# Mutating a minibinder against an addiction module antidote protein

The target is an addiction module antidote protein from Gammaproteobacteria.

Target sequence: MQSPEEVASYLNEALEDGDEALLLVALRRVAKNYPGGIRGLSNDLEMNRSSLNNALAPGGNPTIKTLRKIVDQLGYEIQLVPKQRNDHAEIT

Starting binder: SEKNRRLIRKLARRIRLLTPAITDYLKALAAALAKEEEEEEEEEEEEDDPYEEEDGEIDPATFEYFKKALEATIKELMKVIAAERAAQQ

Predicted complex (target, then binder):
């Protein structure tokens, strides 16, 4: 059972890891649960299924525009969160 | 050491994030292999897949990523463990 909050937490943790391939793998998992799966998502995005699969593959390199469209269609938003100032000060 | 504990926690989180995706991949692979065995042993329209079949579910880039990610994680863990043992004697 996955609530939207649990899905967002999973995606945010993948983002925090820093490995871009991990984020794409996580997004593909979420996309498989979209109504109609990857096929349904590609239809709603008006993307070819192969293009969506390649964008969400670990070696994919989607543009920012493509990534935003996918995340929006899945029902989520991208937000920037400031880093802690203690980490920032420690760097110098 | 605290630096090494942070590294271990980061590596553990990465494994936790990867695990559901690896599990899904392995289930799909096992299902595909089972279908190949059925097709060789019994060719009586018993059943293929009543649903759709999309060969893109088992994609080579996903396997290579999982392999590389696990190898890198194991490598880092080995380095951290060796460093901890050298420090403790």
């Amino acid at each position: 059972m996955q609530s939207p909050e649990e899905v967002a937490s999973y995606l945010n943790e993948a983002l925090e890891d820093g490995d871009e391939a991990l984020l794409l793998v996580a997004l593909r998992r979420v996309a498989k649960n979209y109504p109609g799966g990857i096929r349904g998502l590609s239809n709603d995005l008006e993307m070819n299924r192969s293009s969506l699969n390649n964008a969400l593959a670990p070696g994919g390199n989607p543009t920012i525009k493509t990534l935003r469209k996918i995340v929006d269609q899945l029902g989520y938003e991208i937000q920037l969160v400031p880093k802690q100032r203690n980490d920032h000060a420690e760097i110098t | 050491s605290e630096k090494n504990r942070r590294l271990i926690r980061k590596l553990a989180r990465r494994i936790r994030l990867l695990t559901p995706a690896i599990t899904d991949y392995l289930k799909a692979l096992a299902a595909a292999l089972a279908k190949e065995e059925e097709e060789e042993e019994e060719e009586e329209e018993e059943e293929d897949d009543p649903y759709e079949e999309e060969d893109g579910e088992i994609d080579p880039a996903t396997f290579e990523y999982f392999k590389k990610a696990l190898e890198a994680t194991i490598k880092e863990l080995m380095k951290v463990i060796a460093a901890e043992r050298a420090a403790q004697q």

All structures and binding outcomes here are computed, not measured.

## Step 1: A21->Y

A21, in the binder's first helix, only grazes target V25 and R29. With tyrosine here, predicted affinity falls. The ring lies against both residues and hydrogen-bonds to target Y10 and the backbone of V25 and A26. However, the binder shifts, losing its links to target R28 and a backbone hydrogen bond to Y10. The ring is probably too bulky for this spot.

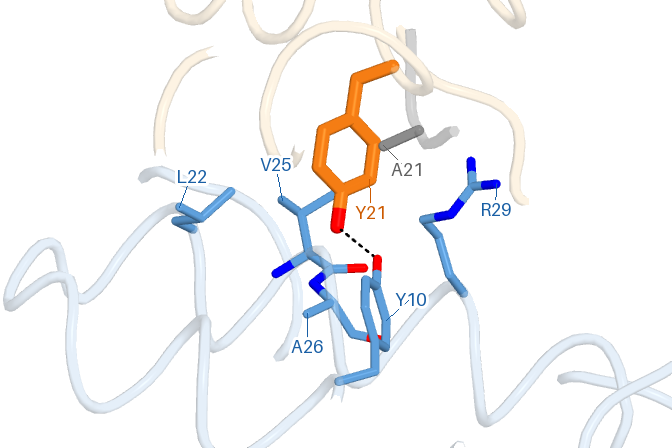
A21->Y near target Y10, V25, A26 and R29, with the old side chain gray, the new one orange and target residues blue. The close-ups each come from a single predicted structure, whose polar contacts are dashed; some don't hold up in repeat predictions, and the text doesn't count them.

## Step 2: E54->T and D59->E

Both residues lie in the binder's loop, where E54 has no lasting contact and D59 forms a salt bridge with target R28. The modelled interaction gets weaker, and the binder cannot be placed reliably. A longer acid may fit R28 less well, but either mutation could be responsible.

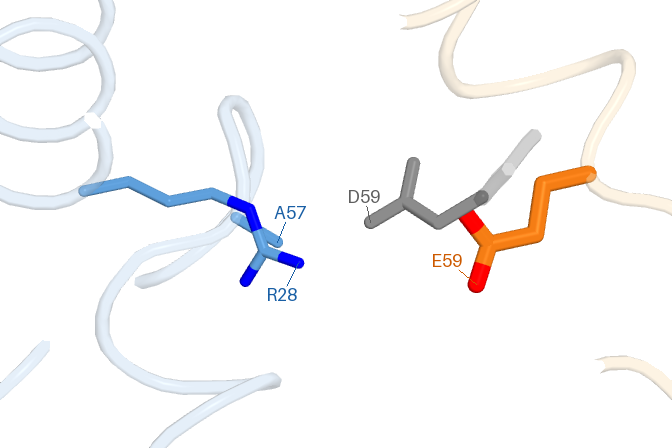
D59->E near target R28 and A57.

## Step 3: L18->M and Y65->I

Binder L18, in the first helix, rests against target L22. Y65, in the second, covers target A21, V25 and P58 and hydrogen-bonds to D19 and the L22 backbone. The pair is predicted to be strongly deleterious, leaving the binding geometry uncertain. Isoleucine lacks tyrosine's reach and hydroxyl, a plausible cost, though methionine may also contribute.

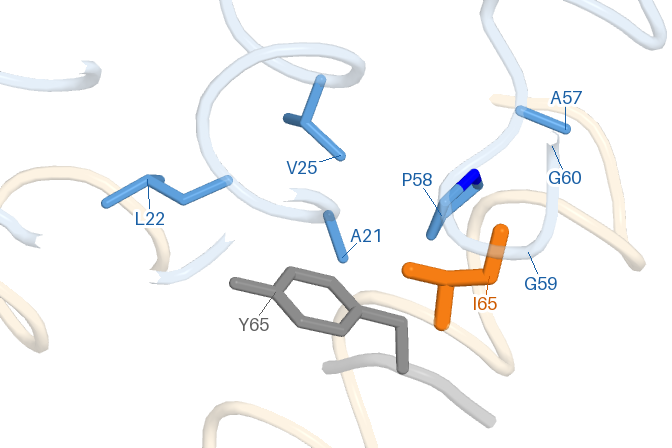
Y65->I, overlaid on the parent's pose, near target A21, L22, V25 and P58.

## Step 4: R13->Y and L18->A

In the binder's first helix, R13 pairs with target E16, while L18 touches target L22. Predicted affinity falls sharply, and no dependable arrangement emerges. Removing a positive charge and shrinking a hydrophobic side chain could each explain this.

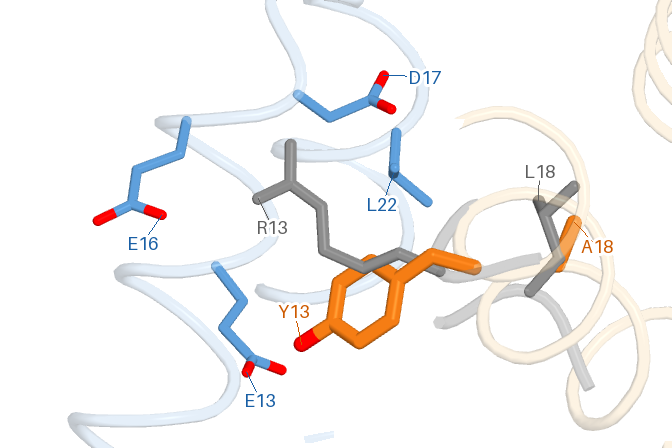
R13->Y and L18->A, overlaid on the parent's pose, near target E13, E16, D17 and L22.

## Step 5: L17->K and P20->Q

Binder L17 sits against target Y10, E13 and L22, with a backbone hydrogen bond to Y10. A helical turn later, P20 meets target Y10 and R29. The modelled interface deteriorates and the binder's position becomes unclear. Two polar side chains probably suit the surface around Y10 less well than the nonpolar originals.

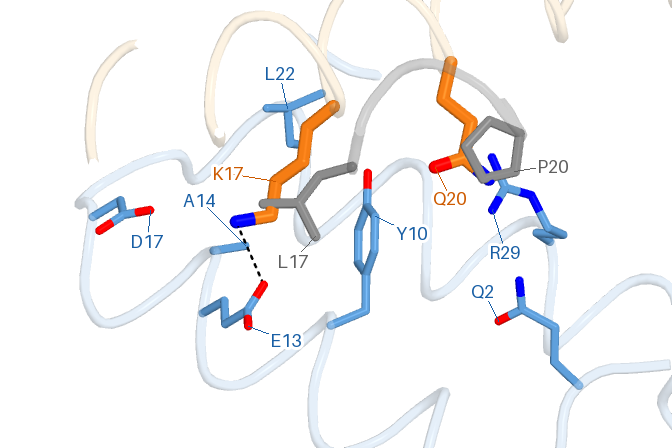
L17->K and P20->Q near target Y10, E13, L22 and R29.

## Step 6: R14->N and L18->R

R14, in the binder's first helix, makes a salt bridge with target D17, next to the contact between binder L18 and target L22. Together these mutations are predicted to weaken binding greatly, with no trustworthy model of the complex. Asparagine cannot replace the charge pairing, and arginine brings charge to a hydrophobic contact; either may matter.

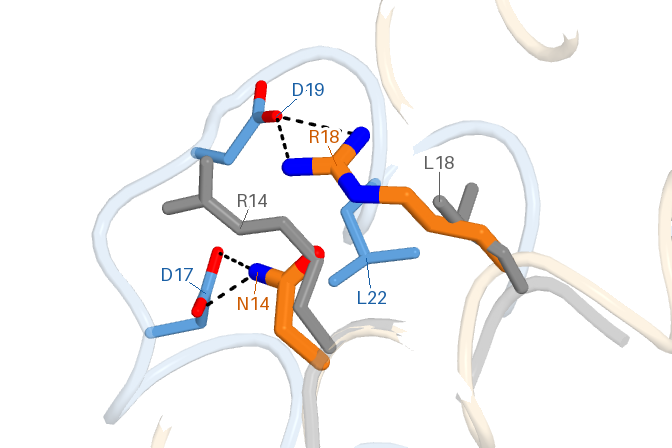
R14->N and L18->R near target D17, D19 and L22.

## Step 7: P20->M

Binder P20 lies against target Y10 and R29. Predicted affinity rises sharply with methionine, and this variant becomes the parent sequence.

M20 keeps both partners while the binder shifts. Binder R14 settles closer against target D17, binder A21 meets target V25, and binder F66 reaches target A21. The links from binder D59 and T62 to target R28 disappear, as does L17's backbone hydrogen bond. Methionine likely helps by fitting flexibly against the tyrosine ring and arginine stem, and by restoring the helix backbone NH that proline lacks.

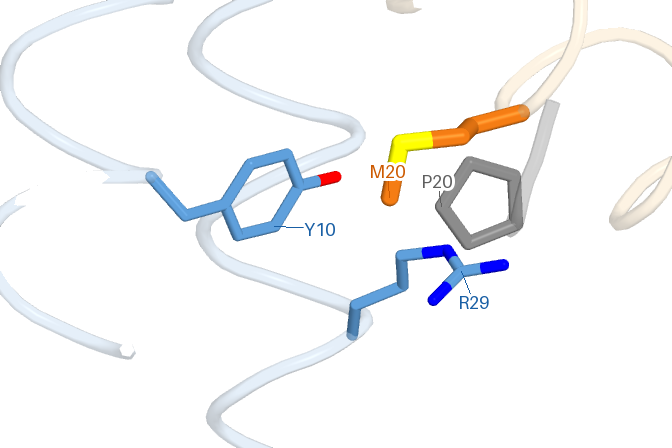
P20->M beside target Y10 and R29.

## Step 8: R13->H and L18->M

In the new parent sequence, R13 touches target E13 and pairs with E16, and L18 still meets target L22. The modelled interaction gets much weaker, with no well-defined pose. Histidine is shorter and mostly uncharged, so it probably cannot sustain the salt bridge. The share due to methionine remains unknown.

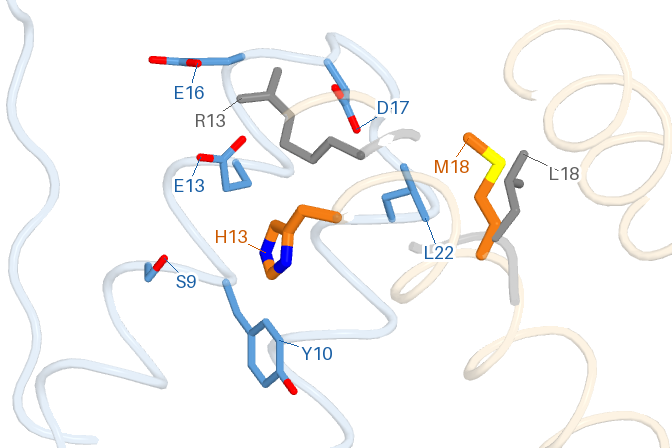
R13->H and L18->M near target E13, E16, D17 and L22.

## Step 9: R14->Q and L17->T

Binder R14 now forms salt bridges with target D17 and D19, while binder L17 contacts target Y10, D17 and L22. A large fall in predicted affinity follows, and the binder's placement is doubtful. Glutamine gives up the charge, and threonine offers less nonpolar surface and favors helices less, so both are plausible causes.

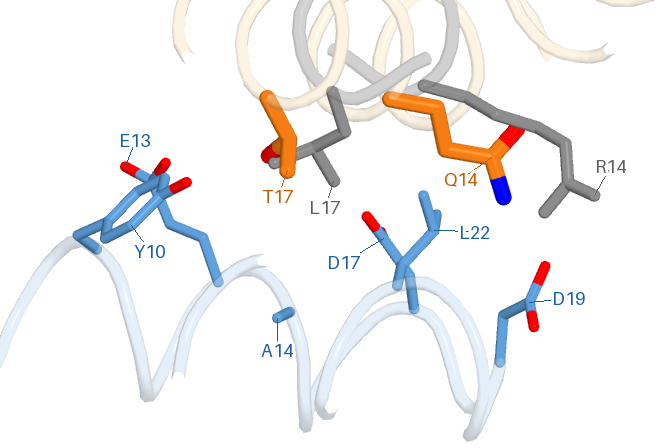
R14->Q and L17->T near target Y10, D17, D19 and L22.

## Step 10: D55->S and I58->T

In the binder's loop, D55 just brushes target N53, and I58 has no stable partner. The modelled interface improves, and both mutations join M20 in the parent sequence. S55 sits against N53, T58 still lacks a partner, and binder D24 loses some contact with target R29. A small, neutral serine may approach N53 more easily, but its effect cannot be separated from threonine's.

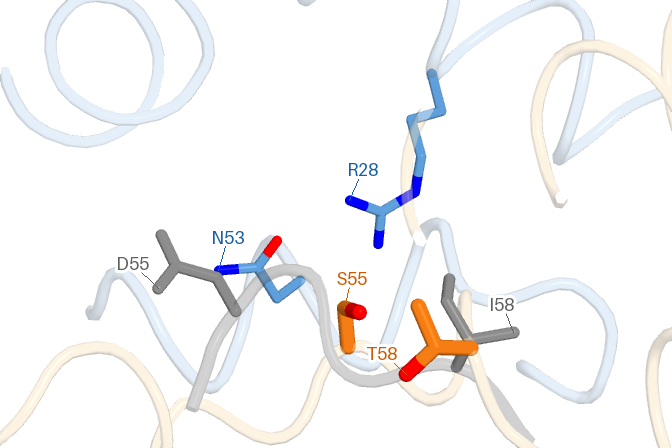
D55->S and I58->T near target R28 and N53, with the old binder overlaid on the new pose.

## Step 11: Y25->F

Y25, in the binder's first helix, makes no regular contact with the target. Removing its hydroxyl is predicted to be neutral, and the parent sequence is kept. Phenylalanine also stays clear of the target, which likely explains the indifference.

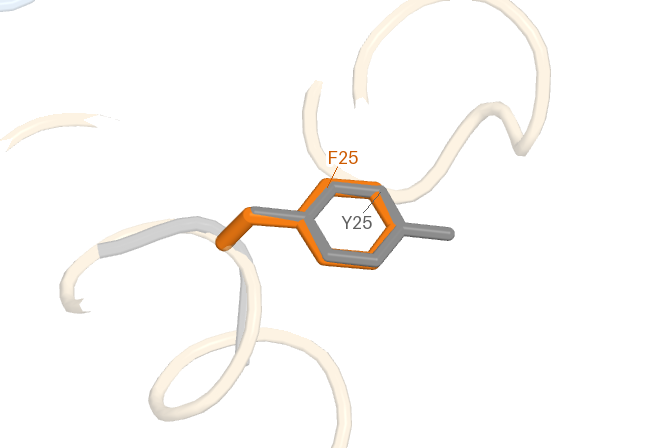
Y25->F, with no target residue close enough to draw.

## Step 12: M20->R and S55->D

Binder M20 contacts target Y10 and R29, with a backbone hydrogen bond to R29, and binder S55 adjoins target N53. These mutations are predicted to weaken binding. R20 reaches the same partners but places its positive charge near R29, while the restored D55 no longer holds N53. Repulsion, the lost loop contact or both may be responsible.

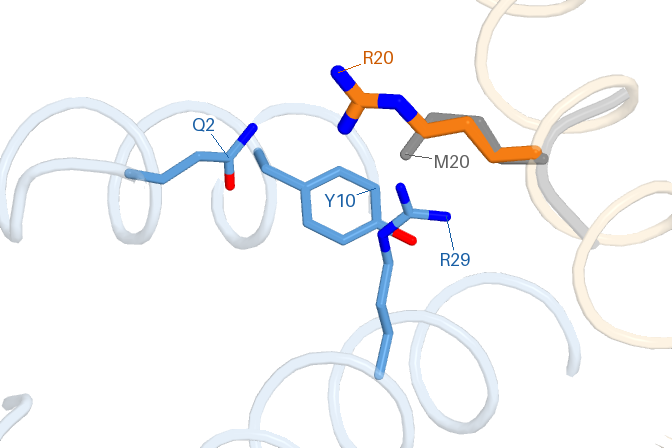
M20->R near target Q2, Y10 and R29.

## Step 13: Y25->F and D48->E

Neither binder Y25 nor the loop residue D48 engages the target steadily. Predicted affinity is essentially unchanged, so neither mutation is carried forward. The replacements find no partners either, as expected for conservative changes outside the interface.

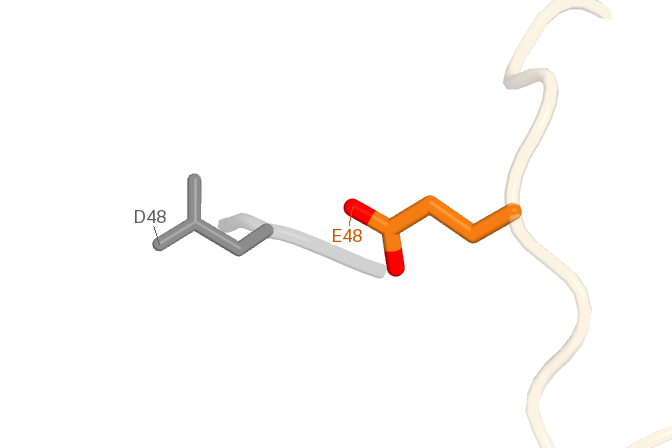
D48->E, with the old binder overlaid on the new pose and no target residue close enough to draw.

## Step 14: A28->E

A28, farther along the binder's first helix, has no consistent target contact. The mutation is predicted to be deleterious. Yet E28 forms a salt bridge with target K32, and binder L17 and D24 gain contact with target E13 and R29, respectively. These contacts do not explain the decline; an added salt bridge does not guarantee better predicted binding.

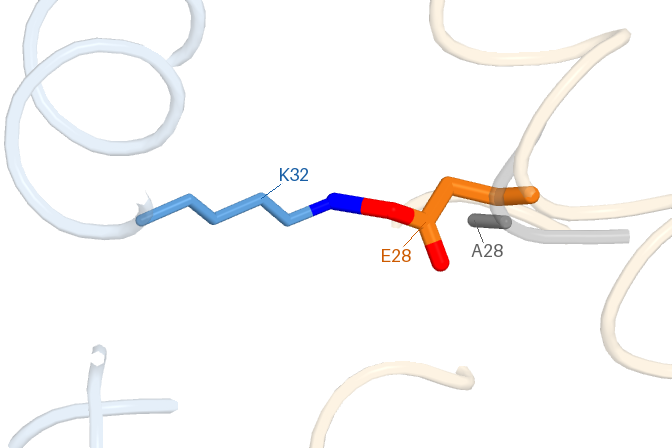
A28->E beside target K32.

## Step 15: R14->Y

Binder R14 lies along target D17 and forms a salt bridge with it. Tyrosine makes the modelled interaction much weaker, and the pose becomes unreliable. This single mutation shows that the position matters in its own right. With asparagine and glutamine also appearing in weaker variants, the acidic patch seems to need a positive partner.

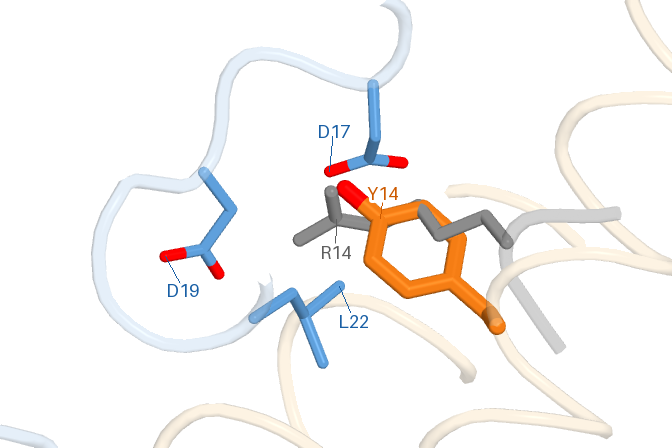
R14->Y, overlaid on the parent's pose, near target D17, D19 and L22.

## Step 16: D48->E and Y51->F

D48 and Y51 are binder loop residues without persistent target contacts. The modelled interface neither improves nor deteriorates, and the parent sequence stays. E48 only skims target R49 and F51 finds no partner, apparently too little to matter.

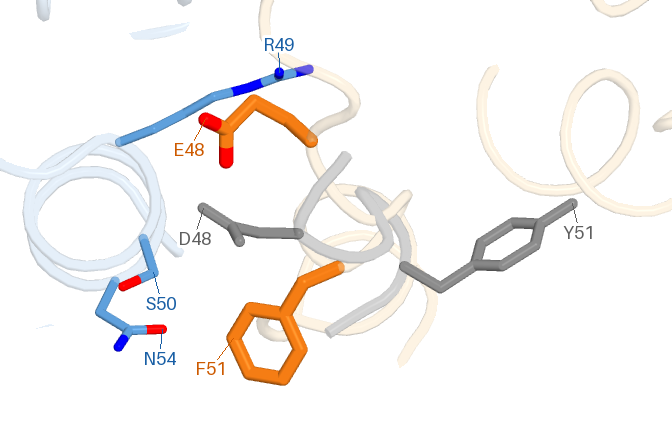
D48->E and Y51->F near target R49, S50 and N54.

## Step 17: E47->Y

E47, also in the binder's loop, makes a glancing contact with target R39. The swap is predicted to be neutral and is not retained. Tyrosine has no lasting partner, suggesting that the original contact contributes little.

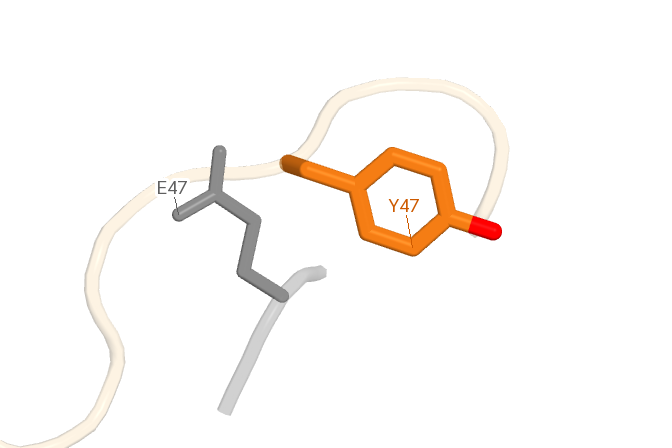
E47->Y, with the old binder overlaid on the new pose and no target residue close enough to draw.

## Step 18: L17->K

Binder L17 nestles among target Y10, D17 and L22. With lysine, predicted affinity falls steeply and the binder has no clear placement. Despite the nearby acids, this site probably needs a nonpolar side chain against Y10 and L22, consistent with the declines in steps 5 and 9.

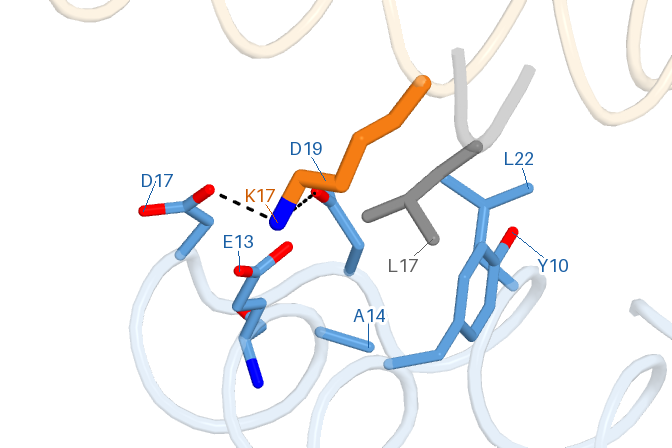
L17->K near target Y10, E13, D17 and L22.

## What the target wants from a binder

The best design comes from step 10 and carries P20->M, D55->S and I58->T. Its modelled interface is well defined, and its predicted affinity is far above that of the starting binder.

Final binder: SEKNRRLIRKLARRIRLLTMAITDYLKALAAALAKEEEEEEEEEEEEDDPYEEESGETDPATFEYFKKALEATIKELMKVIAAERAAQQ

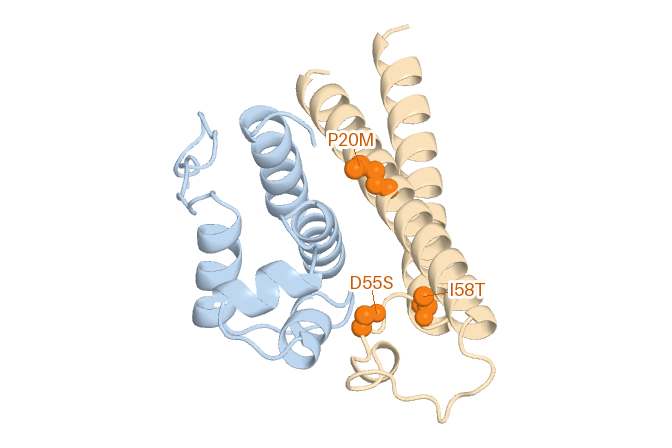
The final complex, with the target pale blue, the binder pale orange and side chains that differ from the start as orange spheres.

The predictions favor a first helix that combines positive charges with a nonpolar face. Binder R13 and R14 pair with target E16 and D17, binder L17 and L18 cover target L22, and M20 lies against target Y10 and R29. Single mutations support arginine at 14, leucine at 17, methionine at 20 and a small residue at 21, facing target V25. R13 and L18 look worth keeping, though they are only ever changed alongside another residue.

On the second helix, the modelled interface uses aromatics: Y65 hydrogen-bonds to target D19, and F66 covers target A21, L22, V25 and P58. Binder acids meet the target's basic residues, D24 with R29 and E57 with R28 and K32. None of these is tested alone. In the loop, the predictions favor S55, beside target N53, together with T58, while the changes tried at 25, 47, 48 and 51 make little difference.

The predictions argue against removing the charge at binder position 14, adding charge at 17, placing a bulky ring at 21, keeping proline at 20 or putting glutamate at 28. Positive charge at 20, next to target R29, is also suspect.